The target is a helix-turn-helix transcriptional regulator from Phaeodactylibacter sp.

Target sequence: MAMYISKNINFLRKGLGFTQGDVAEKIGKTIATVSDYEKGRSLPPLDITVKLCNLFGVTLDELVSRDLAREGYSPQQPLPKEHTDKGNPELLNRLLVQKLEEVAEELKENYPEAYRKLKLEELIRKGK

Starting nanobody, the first template: EVQLVESGGGLVQAGGSLRLSCVASGITISNRPLAWYRQPPGNERDWVATINERRTISADSVKGRFTVSRDNAKNTLYLQMNSLEPEDTATYYCWDWYSRIWGQGTLVTVSS

A model of the two together, with the target as the first chain:
């Protein structure tokens, strides 16, 4: 059974911009205790683990069972489906195509060899 | 409903500067951990900078060049980007840690 809690505490703390002292203050422990949790020298008890979940905005499963750093954890949207629909994929696609056209024109004028190798004109046509 | 809307992206020459904005609605951004990420073309999203109630921190690759700040009255997060390099070309996203909401992204293209 792979447990990632120590690695994830370190990863999430750094991502949120907290020091070990900040975490220690919020969970009612010492800096040394937080350091031990991050190094895997001790496991936080269940009540502390719940406080860490609340502090980091993650579920227990995420904190313990997933290797968040390796998964390239981009905190994923728990967006409602209607909110995801409001993201408007057609509009996003248009913005992406527009930016590709700007980049392609710049490359064509200033870096024609890279422009030919990347075949951006084909990709832009497919995105329209 | 929580929304984050990025703006301010565009085409800029190397060495130039650009300020990105992220306007939030449905949340009050004060005292919340918020972050900027970027996704270079064909690559995964990379962390850029974080602001929380205590401080700001930045990735080593942008430290000294990028500054994150917020204006609580406007409910807006900013990313000031200076000394831009072609490697900074990416779609930039703001992220609210607690609601797990991304903005739609704003494209920054840095040319030489």
């Amino acid at each position: 059974m792979a447990m990632y809690i120590s690695k994830n505490i370190n990863f999430l703390r750094k991502g949120l911009g907290f020091t070990q002292g900040d975490v220690a203050e919020k969970i009612g422990k010492t800096i040394a205790t937080v350091s031990d949790y991050e190094k895997g020298r001790s496991l936080p008890p269940l009540d502390i683990t719940v406080k860490l979940c609340n502090l980091f905005g993650v579920t227990l499963d995420e904190l313990v069972s997933r290797d968040l750093a390796r998964e390239g954890y981009s905190p994923q949207q728990p967006l409602p489906k209607e909110h995801t629909d409001k993201g408007n994929p057609e509009l996003l696609n248009r913005l992406l195509v527009q930016k590709l056209e700007e980049v392609a024109e710049e490359l064509k004028e200033n870096y024609p060899e890279a422009y030919r190798k990347l075949k951006l004109e084909e990709l832009i046509r497919k995105g329209k | 409903e929580v929304q984050l809307v990025e703006s301010g992206g565009g085409l800029v020459q190397a060495g130039g500067s650009l300020r990105l904005s992220c306007v939030a609605s449905g949340i009050t951004i004060s005292n919340r951990p918020l972050a900027w990420y970027r996704q270079p073309p064909g690559n995964e999203r990379d962390w850029v900078a974080t602001i929380n109630e205590r401080r700001t921190i930045s990735a080593d690759s942008v430290k000294g060049r990028f500054t994150v700040s917020r204006d609580n009255a406007k409910n807006t997060l900013y990313l000031q980007m200076n000394s831009l390099e072609p490697e900074d070309t990416a779609t930039y996203y703001c992220w609210d840690w607690y609601s797990r909401i991304w903005g739609q992204g704003t494209l920054v293209t840095v040319s030489s």

Every structure, contact and verdict on binding below was computed, not measured at the bench. Residue numbers simply count along each chain.

## Trial 1: T50->Y and N52->Y

Both mutations fell in CDR2 of the binder. In the template, T50 made a side-chain H-bond to the backbone of the target's G15 and rested on its L16. N52 made H-bonds to the backbone of L16 and G17 and lay against F18.

This pair was expected to hurt, so the template stayed. The model gave no dependable placement for either tyrosine. A likely reason is size: tyrosine is much bulkier than threonine or asparagine, and both spots were already in close contact with the target. Which mutation did more harm can't be told.

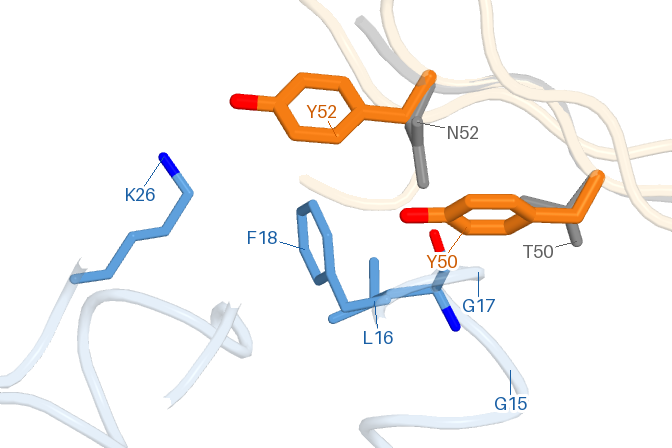
Close-up of T50->Y and N52->Y near the target's G15, L16, G17, F18 and K26, with the old side chains in gray, the new ones in orange and the target's residues in blue. Dashes in these pictures mark polar contacts in a single prediction; the discussion ignores those that don't recur across predictions.

## Trial 2: R54->K and R100->Y

R54, in CDR2, formed salt bridges with the target's D22 and E25, though it also sat near the like-charged K26. R100, in CDR3, formed a salt bridge with E62 and an H-bond to the backbone of G57.

The candidate was expected to hurt, and the template was kept. Neither new side chain settled into a trustworthy position. Lysine keeps the positive charge at 54, but tyrosine removes it at 100, so losing the E62 salt bridge may have contributed.

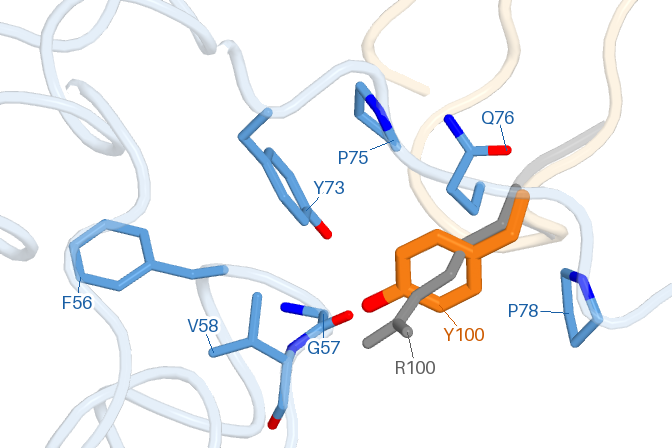
Close-up of R100->Y, with the target's F56, G57, V58, Y73, P75, Q76 and P78.

## Trial 3: T50->V and I57->T

Position 50 came up again, this time with a small nonpolar residue. T50 still had its H-bond to the backbone of the target's G15 and its contact with L16. I57, also in CDR2, packed against G17.

Here the mutations were expected to help, and the candidate became the new template. V50 gave up the H-bond but kept its contact with L16, while T57 made only slight contact with G17. The modelled pose also shifted, and R100 now lay against Y73. Valine's nonpolar side chain plausibly suits L16, but the two mutations can't be separated here.

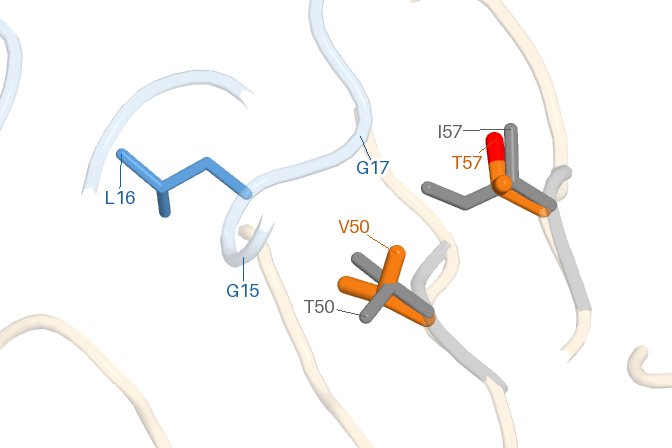
Close-up of T50->V and I57->T beside the target's G15, L16 and G17.

## Trial 4: N52->L and R55->G

N52 still held the backbone of the target's L16 and G17 through H-bonds and touched F18. Its CDR2 neighbor R55 formed a salt bridge with D22.

The computed verdict was severe: this candidate was expected to hurt badly, and it was dropped. No reliable contacts could be read for L52 or G55. Leucine's side chain can't form H-bonds and glycine carries no charge, so the pair probably gave up both kinds of polar contact at once.

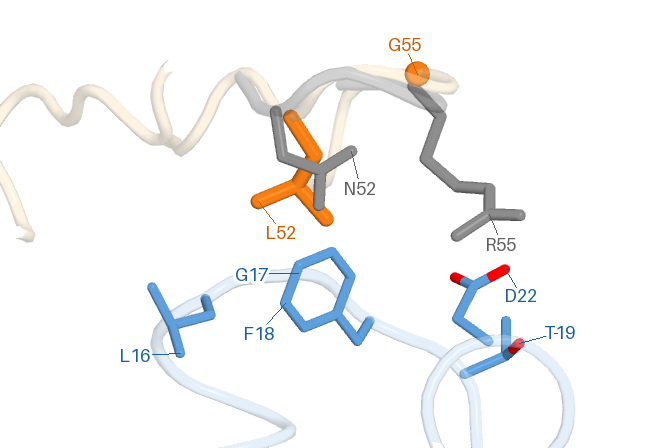
Close-up of N52->L and R55->G, with the target's L16, G17, F18, T19 and D22.

## Trial 5: P33->I and R54->Y

P33, in CDR1, packed on the target's L16. R54 still had its salt bridges with D22 and E25, and K26 still sat close by with the same charge.

Together these mutations were expected to help, and both were carried forward. I33 reached F18 as well as L16. Y54 packed on F18, D22 and K26 and formed an H-bond to E25. The pose moved too: Y37 gained an H-bond to the backbone of P75 and W47 a contact with Q76, while V50 lost L16. Tyrosine may suit position 54 because its ring can lie against F18 without repelling K26, though I33 could deserve part of the credit.

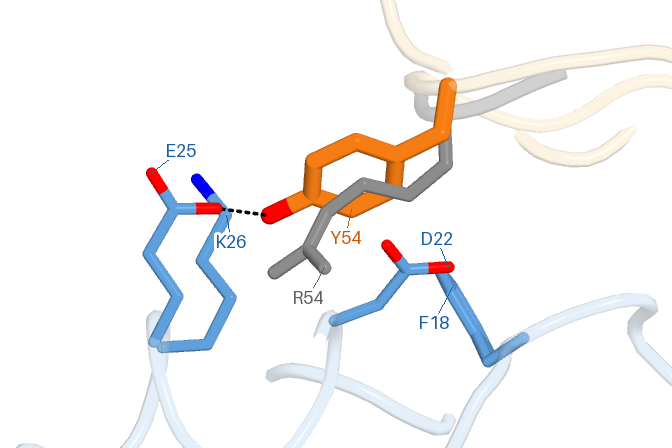
Close-up of R54->Y among the target's F18, D22, E25 and K26.

## Trial 6: N52->L and W97->L

Leucine was tried at 52 again, now alongside a CDR3 mutation. N52 had the same contacts as before. W97 packed against the target's L12, L16, Y73, S74 and P75 and made an H-bond to the backbone of F56.

This was expected to hurt badly, and the template did not change. Neither leucine could be placed with confidence. Leucine is smaller than tryptophan and can't form a side-chain H-bond at either position, which probably weakened both contacts.

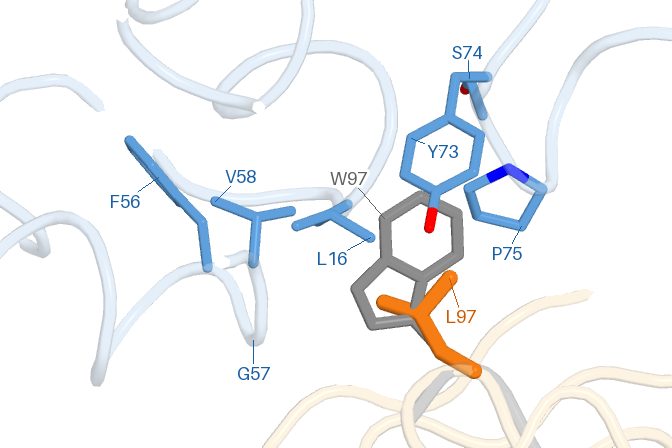
Close-up of W97->L, with the target's L16, F56, G57, V58, Y73, S74 and P75.

## Trial 7: A35->D and Y98->N

A35, in CDR1, had no steady contact with the target. Y98, in CDR3, made an H-bond to the backbone of L55 and packed on G57.

Predicted binding fell sharply, so the candidate was expected to hurt and was set aside. The model offered no clear position for D35 or N98. Asparagine lacks tyrosine's ring, which may have cost the contact with G57. The contacts say nothing about what the new negative charge at 35 did.

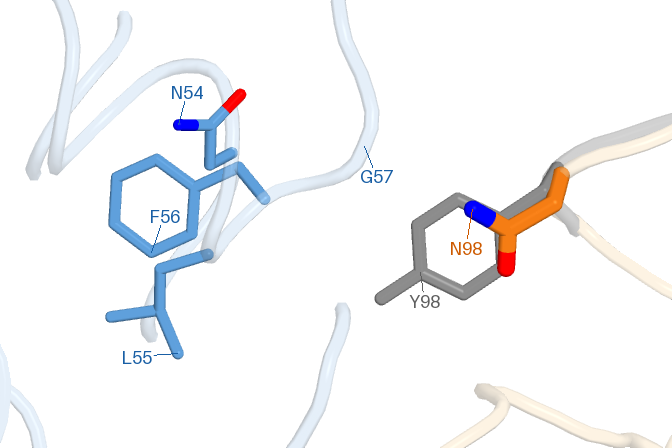
Close-up of Y98->N near the target's N54, L55, F56 and G57.

## Trial 8: W97->H and R100->D

Both mutations were in CDR3. W97 kept its broad contact with the target's L12, L16, Y73, S74 and P75 and its H-bond to the backbone of F56. R100 now packed on Y73 and made an H-bond to it.

The pair was expected to hurt badly, and the template stayed in place. Neither replacement had a dependable pose. Histidine is smaller and more polar than tryptophan, so it was probably a weaker match for the nonpolar L12 and L16. The share due to aspartate remains unknown.

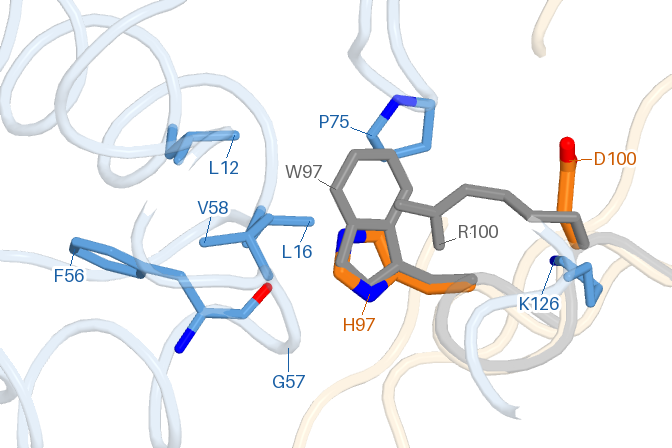
Close-up of W97->H and R100->D, with the target's L12, L16, F56, G57, V58, P75 and K126.

## Trial 9: Y54->K and T57->Q

Y54 packed on the target's F18, D22 and K26 and formed an H-bond to E25. T57 made only light contact with G17 and Q76.

This candidate was expected to hurt by a wide margin and was not kept. The model was unsure where K54 and Q57 would sit. Lysine has no aromatic ring to lie against F18, and it brings a positive charge close to K26. That may explain some of the loss, though glutamine changed at the same time.

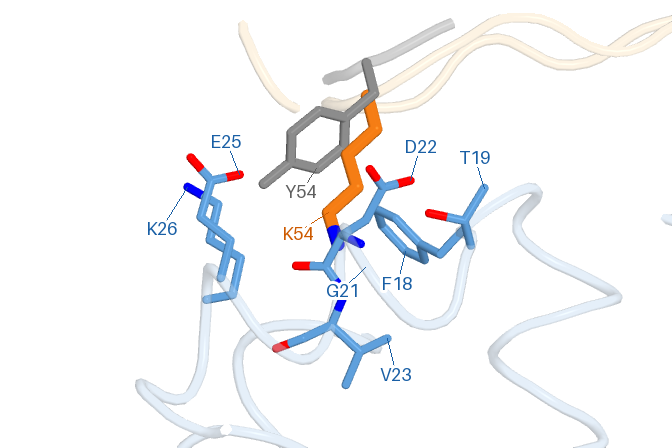
Close-up of Y54->K around the target's F18, T19, G21, D22, V23, E25 and K26.

## Trial 10: Y54->R and W97->I

The first mutation put back the starting arginine at 54, where Y54 had the contacts just described. The second replaced W97, with its wide contact across L12, L16, Y73, S74 and P75 and its H-bond to the backbone of the target's F56.

A large drop was predicted: the pair was expected to hurt, and the template held. Neither side chain could be located reliably. Isoleucine is nonpolar but smaller than tryptophan and has no side-chain H-bond to offer, a likely part of the problem.

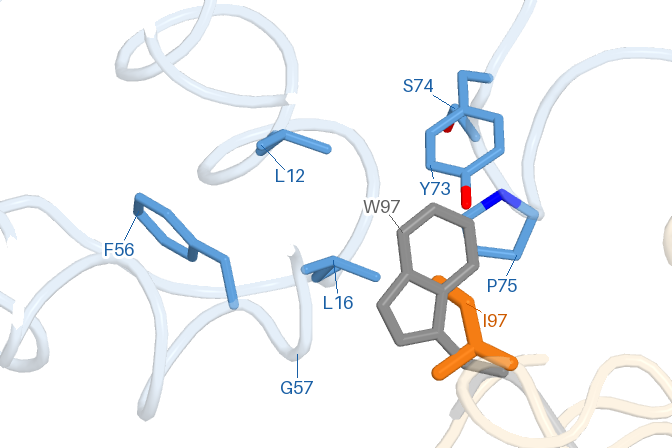
Close-up of W97->I, with the target's L12, L16, F56, G57, Y73, S74 and P75.

## Trial 11: Y54->E and R55->K

These CDR2 neighbors both faced acidic residues of the target. Y54 made an H-bond to E25 and packed on F18, D22 and K26. R55 formed a salt bridge with D22 and an H-bond to the backbone of G17.

The candidate was expected to hurt badly and was discarded, with no trustworthy contacts for E54 or K55. Lysine keeps the positive charge at 55, whereas glutamate puts a negative charge near D22 and E25. Repulsion there is a plausible cause.

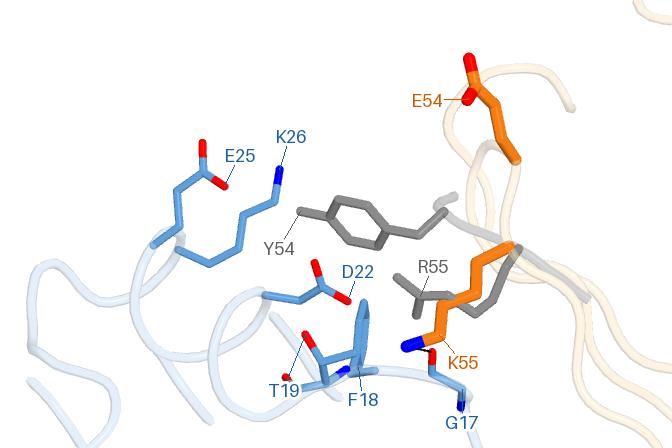
Close-up of Y54->E and R55->K, with the target's G17, F18, T19, D22, E25 and K26.

## Trial 12: T57->I and Y98->R

The first mutation restored the starting isoleucine in place of T57, which only grazed the target's G17 and Q76. Y98 made its H-bond to the backbone of L55 and packed on G57.

The pair was expected to help, and it became the new template. I57 now packed on both G17 and Q76. R98 lost the H-bond and made only slight contact with N54 and G57, and the whole pose shifted. Isoleucine's larger nonpolar surface may account for some of the gain. The contacts don't show why arginine at 98 was tolerated.

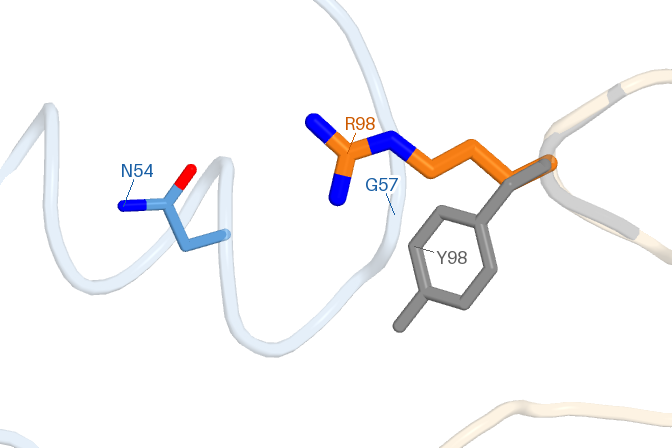
Close-up of Y98->R beside the target's N54 and G57.

## Trial 13: V50->L and S58->Y

V50 packed on the target's P75. S58, at the end of the same CDR2 stretch, had no steady contact.

These mutations too were expected to help, and both were carried forward. L50 touched L16 as well as P75, while Y58 still made no steady contact. Leucine is larger than valine and equally nonpolar, which fits the added contact, but a contribution from Y58 can't be excluded.

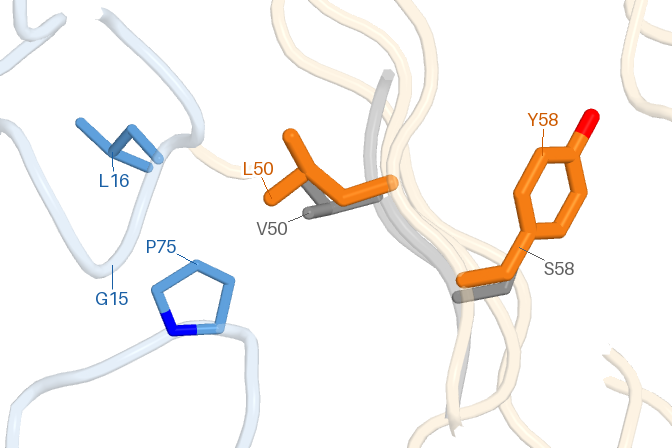
Close-up of V50->L and S58->Y, with the target's G15, L16 and P75.

## Trial 14: W97->F and R98->G

By now W97 packed on the target's L12, L16, G57, V58, Y73, S74 and P75, with H-bonds to the backbone of F56 and G57. R98 packed on G57.

The change was expected to hurt, and the template was retained. F97 still packed on L16, V58, Y73 and P75, but it lost L12, G57, S74 and both H-bonds. G98 barely met G57. Phenylalanine is aromatic but smaller, and its side chain can't form those H-bonds, so it was probably only a partial substitute.

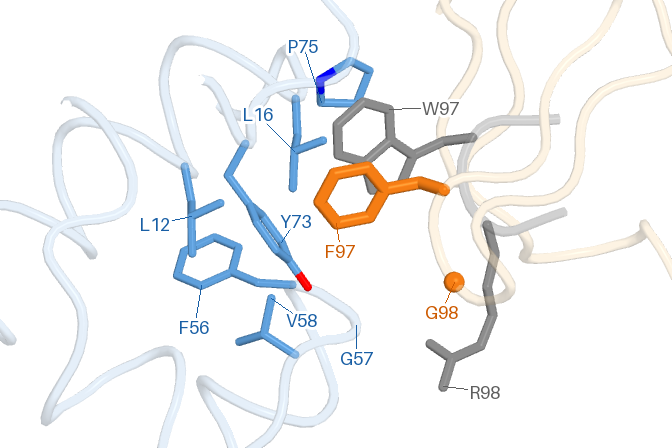
Close-up of W97->F and R98->G, with the target's L12, L16, F56, G57, V58, Y73 and P75.

## Trial 15: R55->I and R100->Y

R55 held the target's D22 through a salt bridge and the backbone of G17 through an H-bond. R100 packed on Y73 and made an H-bond to it.

Predicted binding dropped steeply. The pair was expected to hurt and went no further, and neither new side chain had a clear position. Isoleucine can't replace the charge or the H-bond at 55, which is a likely cause, though tyrosine at 100 may have added to the loss.

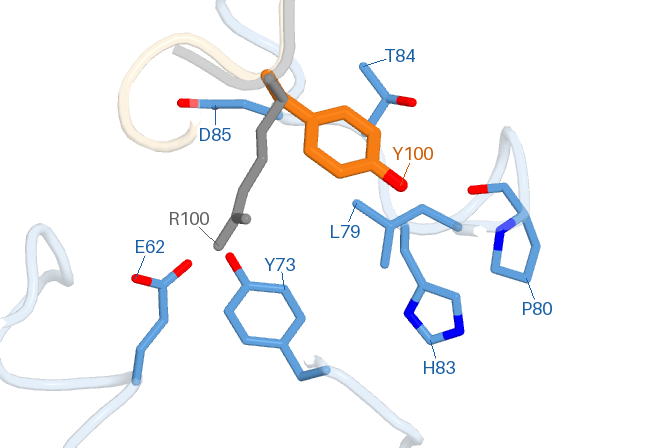
Close-up of R100->Y near the target's E62, Y73, L79, P80, H83, T84 and D85.

## Trial 16: N52->K and E53->W

N52 still made its H-bonds to the backbone of the target's L16 and G17 and packed on F18. E53 formed a salt bridge with K26.

This candidate was expected to hurt badly, and the template was left unchanged. The model could not place K52 or W53 with confidence. Tryptophan has no negative charge to pair with K26, so losing that salt bridge probably mattered, but lysine at 52 may have done harm as well.

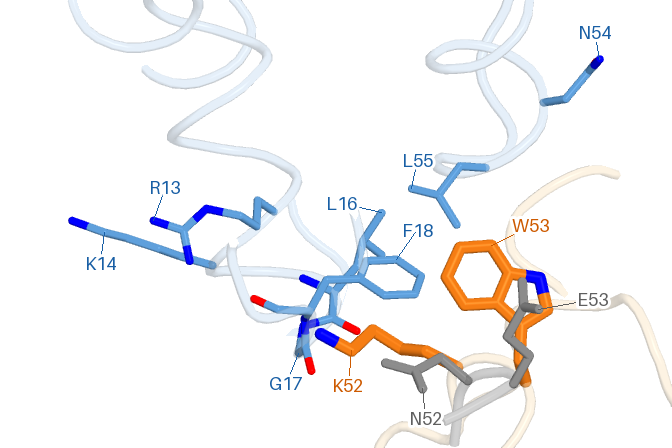
Close-up of N52->K and E53->W, with the target's R13, K14, L16, G17, F18, N54 and L55.

## The final design

The template left standing was the candidate from trial 13. It differs from the start by I33, L50, Y54, Y58 and R98, and it was predicted to be far better, with moderate confidence in its modelled interface.

Final sequence: EVQLVESGGGLVQAGGSLRLSCVASGITISNRILAWYRQPPGNERDWVALINEYRTIYADSVKGRFTVSRDNAKNTLYLQMNSLEPEDTATYYCWDWRSRIWGQGTLVTVSS

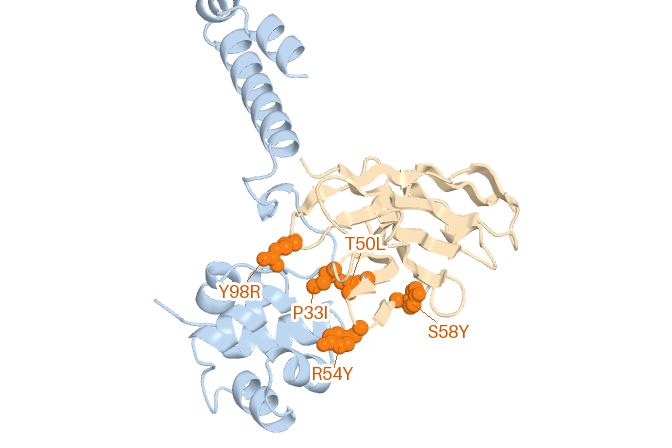
The whole final complex, with the target in pale blue, the binder in pale orange and the side chains that differ from the start as orange spheres.

## What this target wants from a binder

The predictions favor a large aromatic side chain in CDR3, set among the target's L12, L16, Y73 and P75. W97 filled that role, and candidates with leucine, histidine, isoleucine or phenylalanine there all fared worse, though each carried a second mutation.

In CDR2, they favor keeping N52 for the backbone of L16 and G17, R55 for D22 and G17, and E53 for K26. Every candidate that changed one of these lost ground, even when lysine kept the charge at 55. Position 54 seems to suit tyrosine, which can meet F18 and E25 together; lysine, arginine and glutamate all appeared in losing pairs after it arrived.

Nonpolar side chains of moderate size look best at 33, 50 and 57, against L16, F18, G17, P75 and Q76. Tyrosine at 50 and glutamine at 57 were in losing pairs. At 100, arginine is the safer choice, since tyrosine and aspartate both came with losses. Position 98 is less clear: arginine was in a winning pair, asparagine and glycine in losing ones.

The predictions advise against trading these polar anchors for greasy residues, shrinking W97, or placing a negative charge near D22 and E25. Because mutations always came in pairs, these lessons are leads to test one position at a time.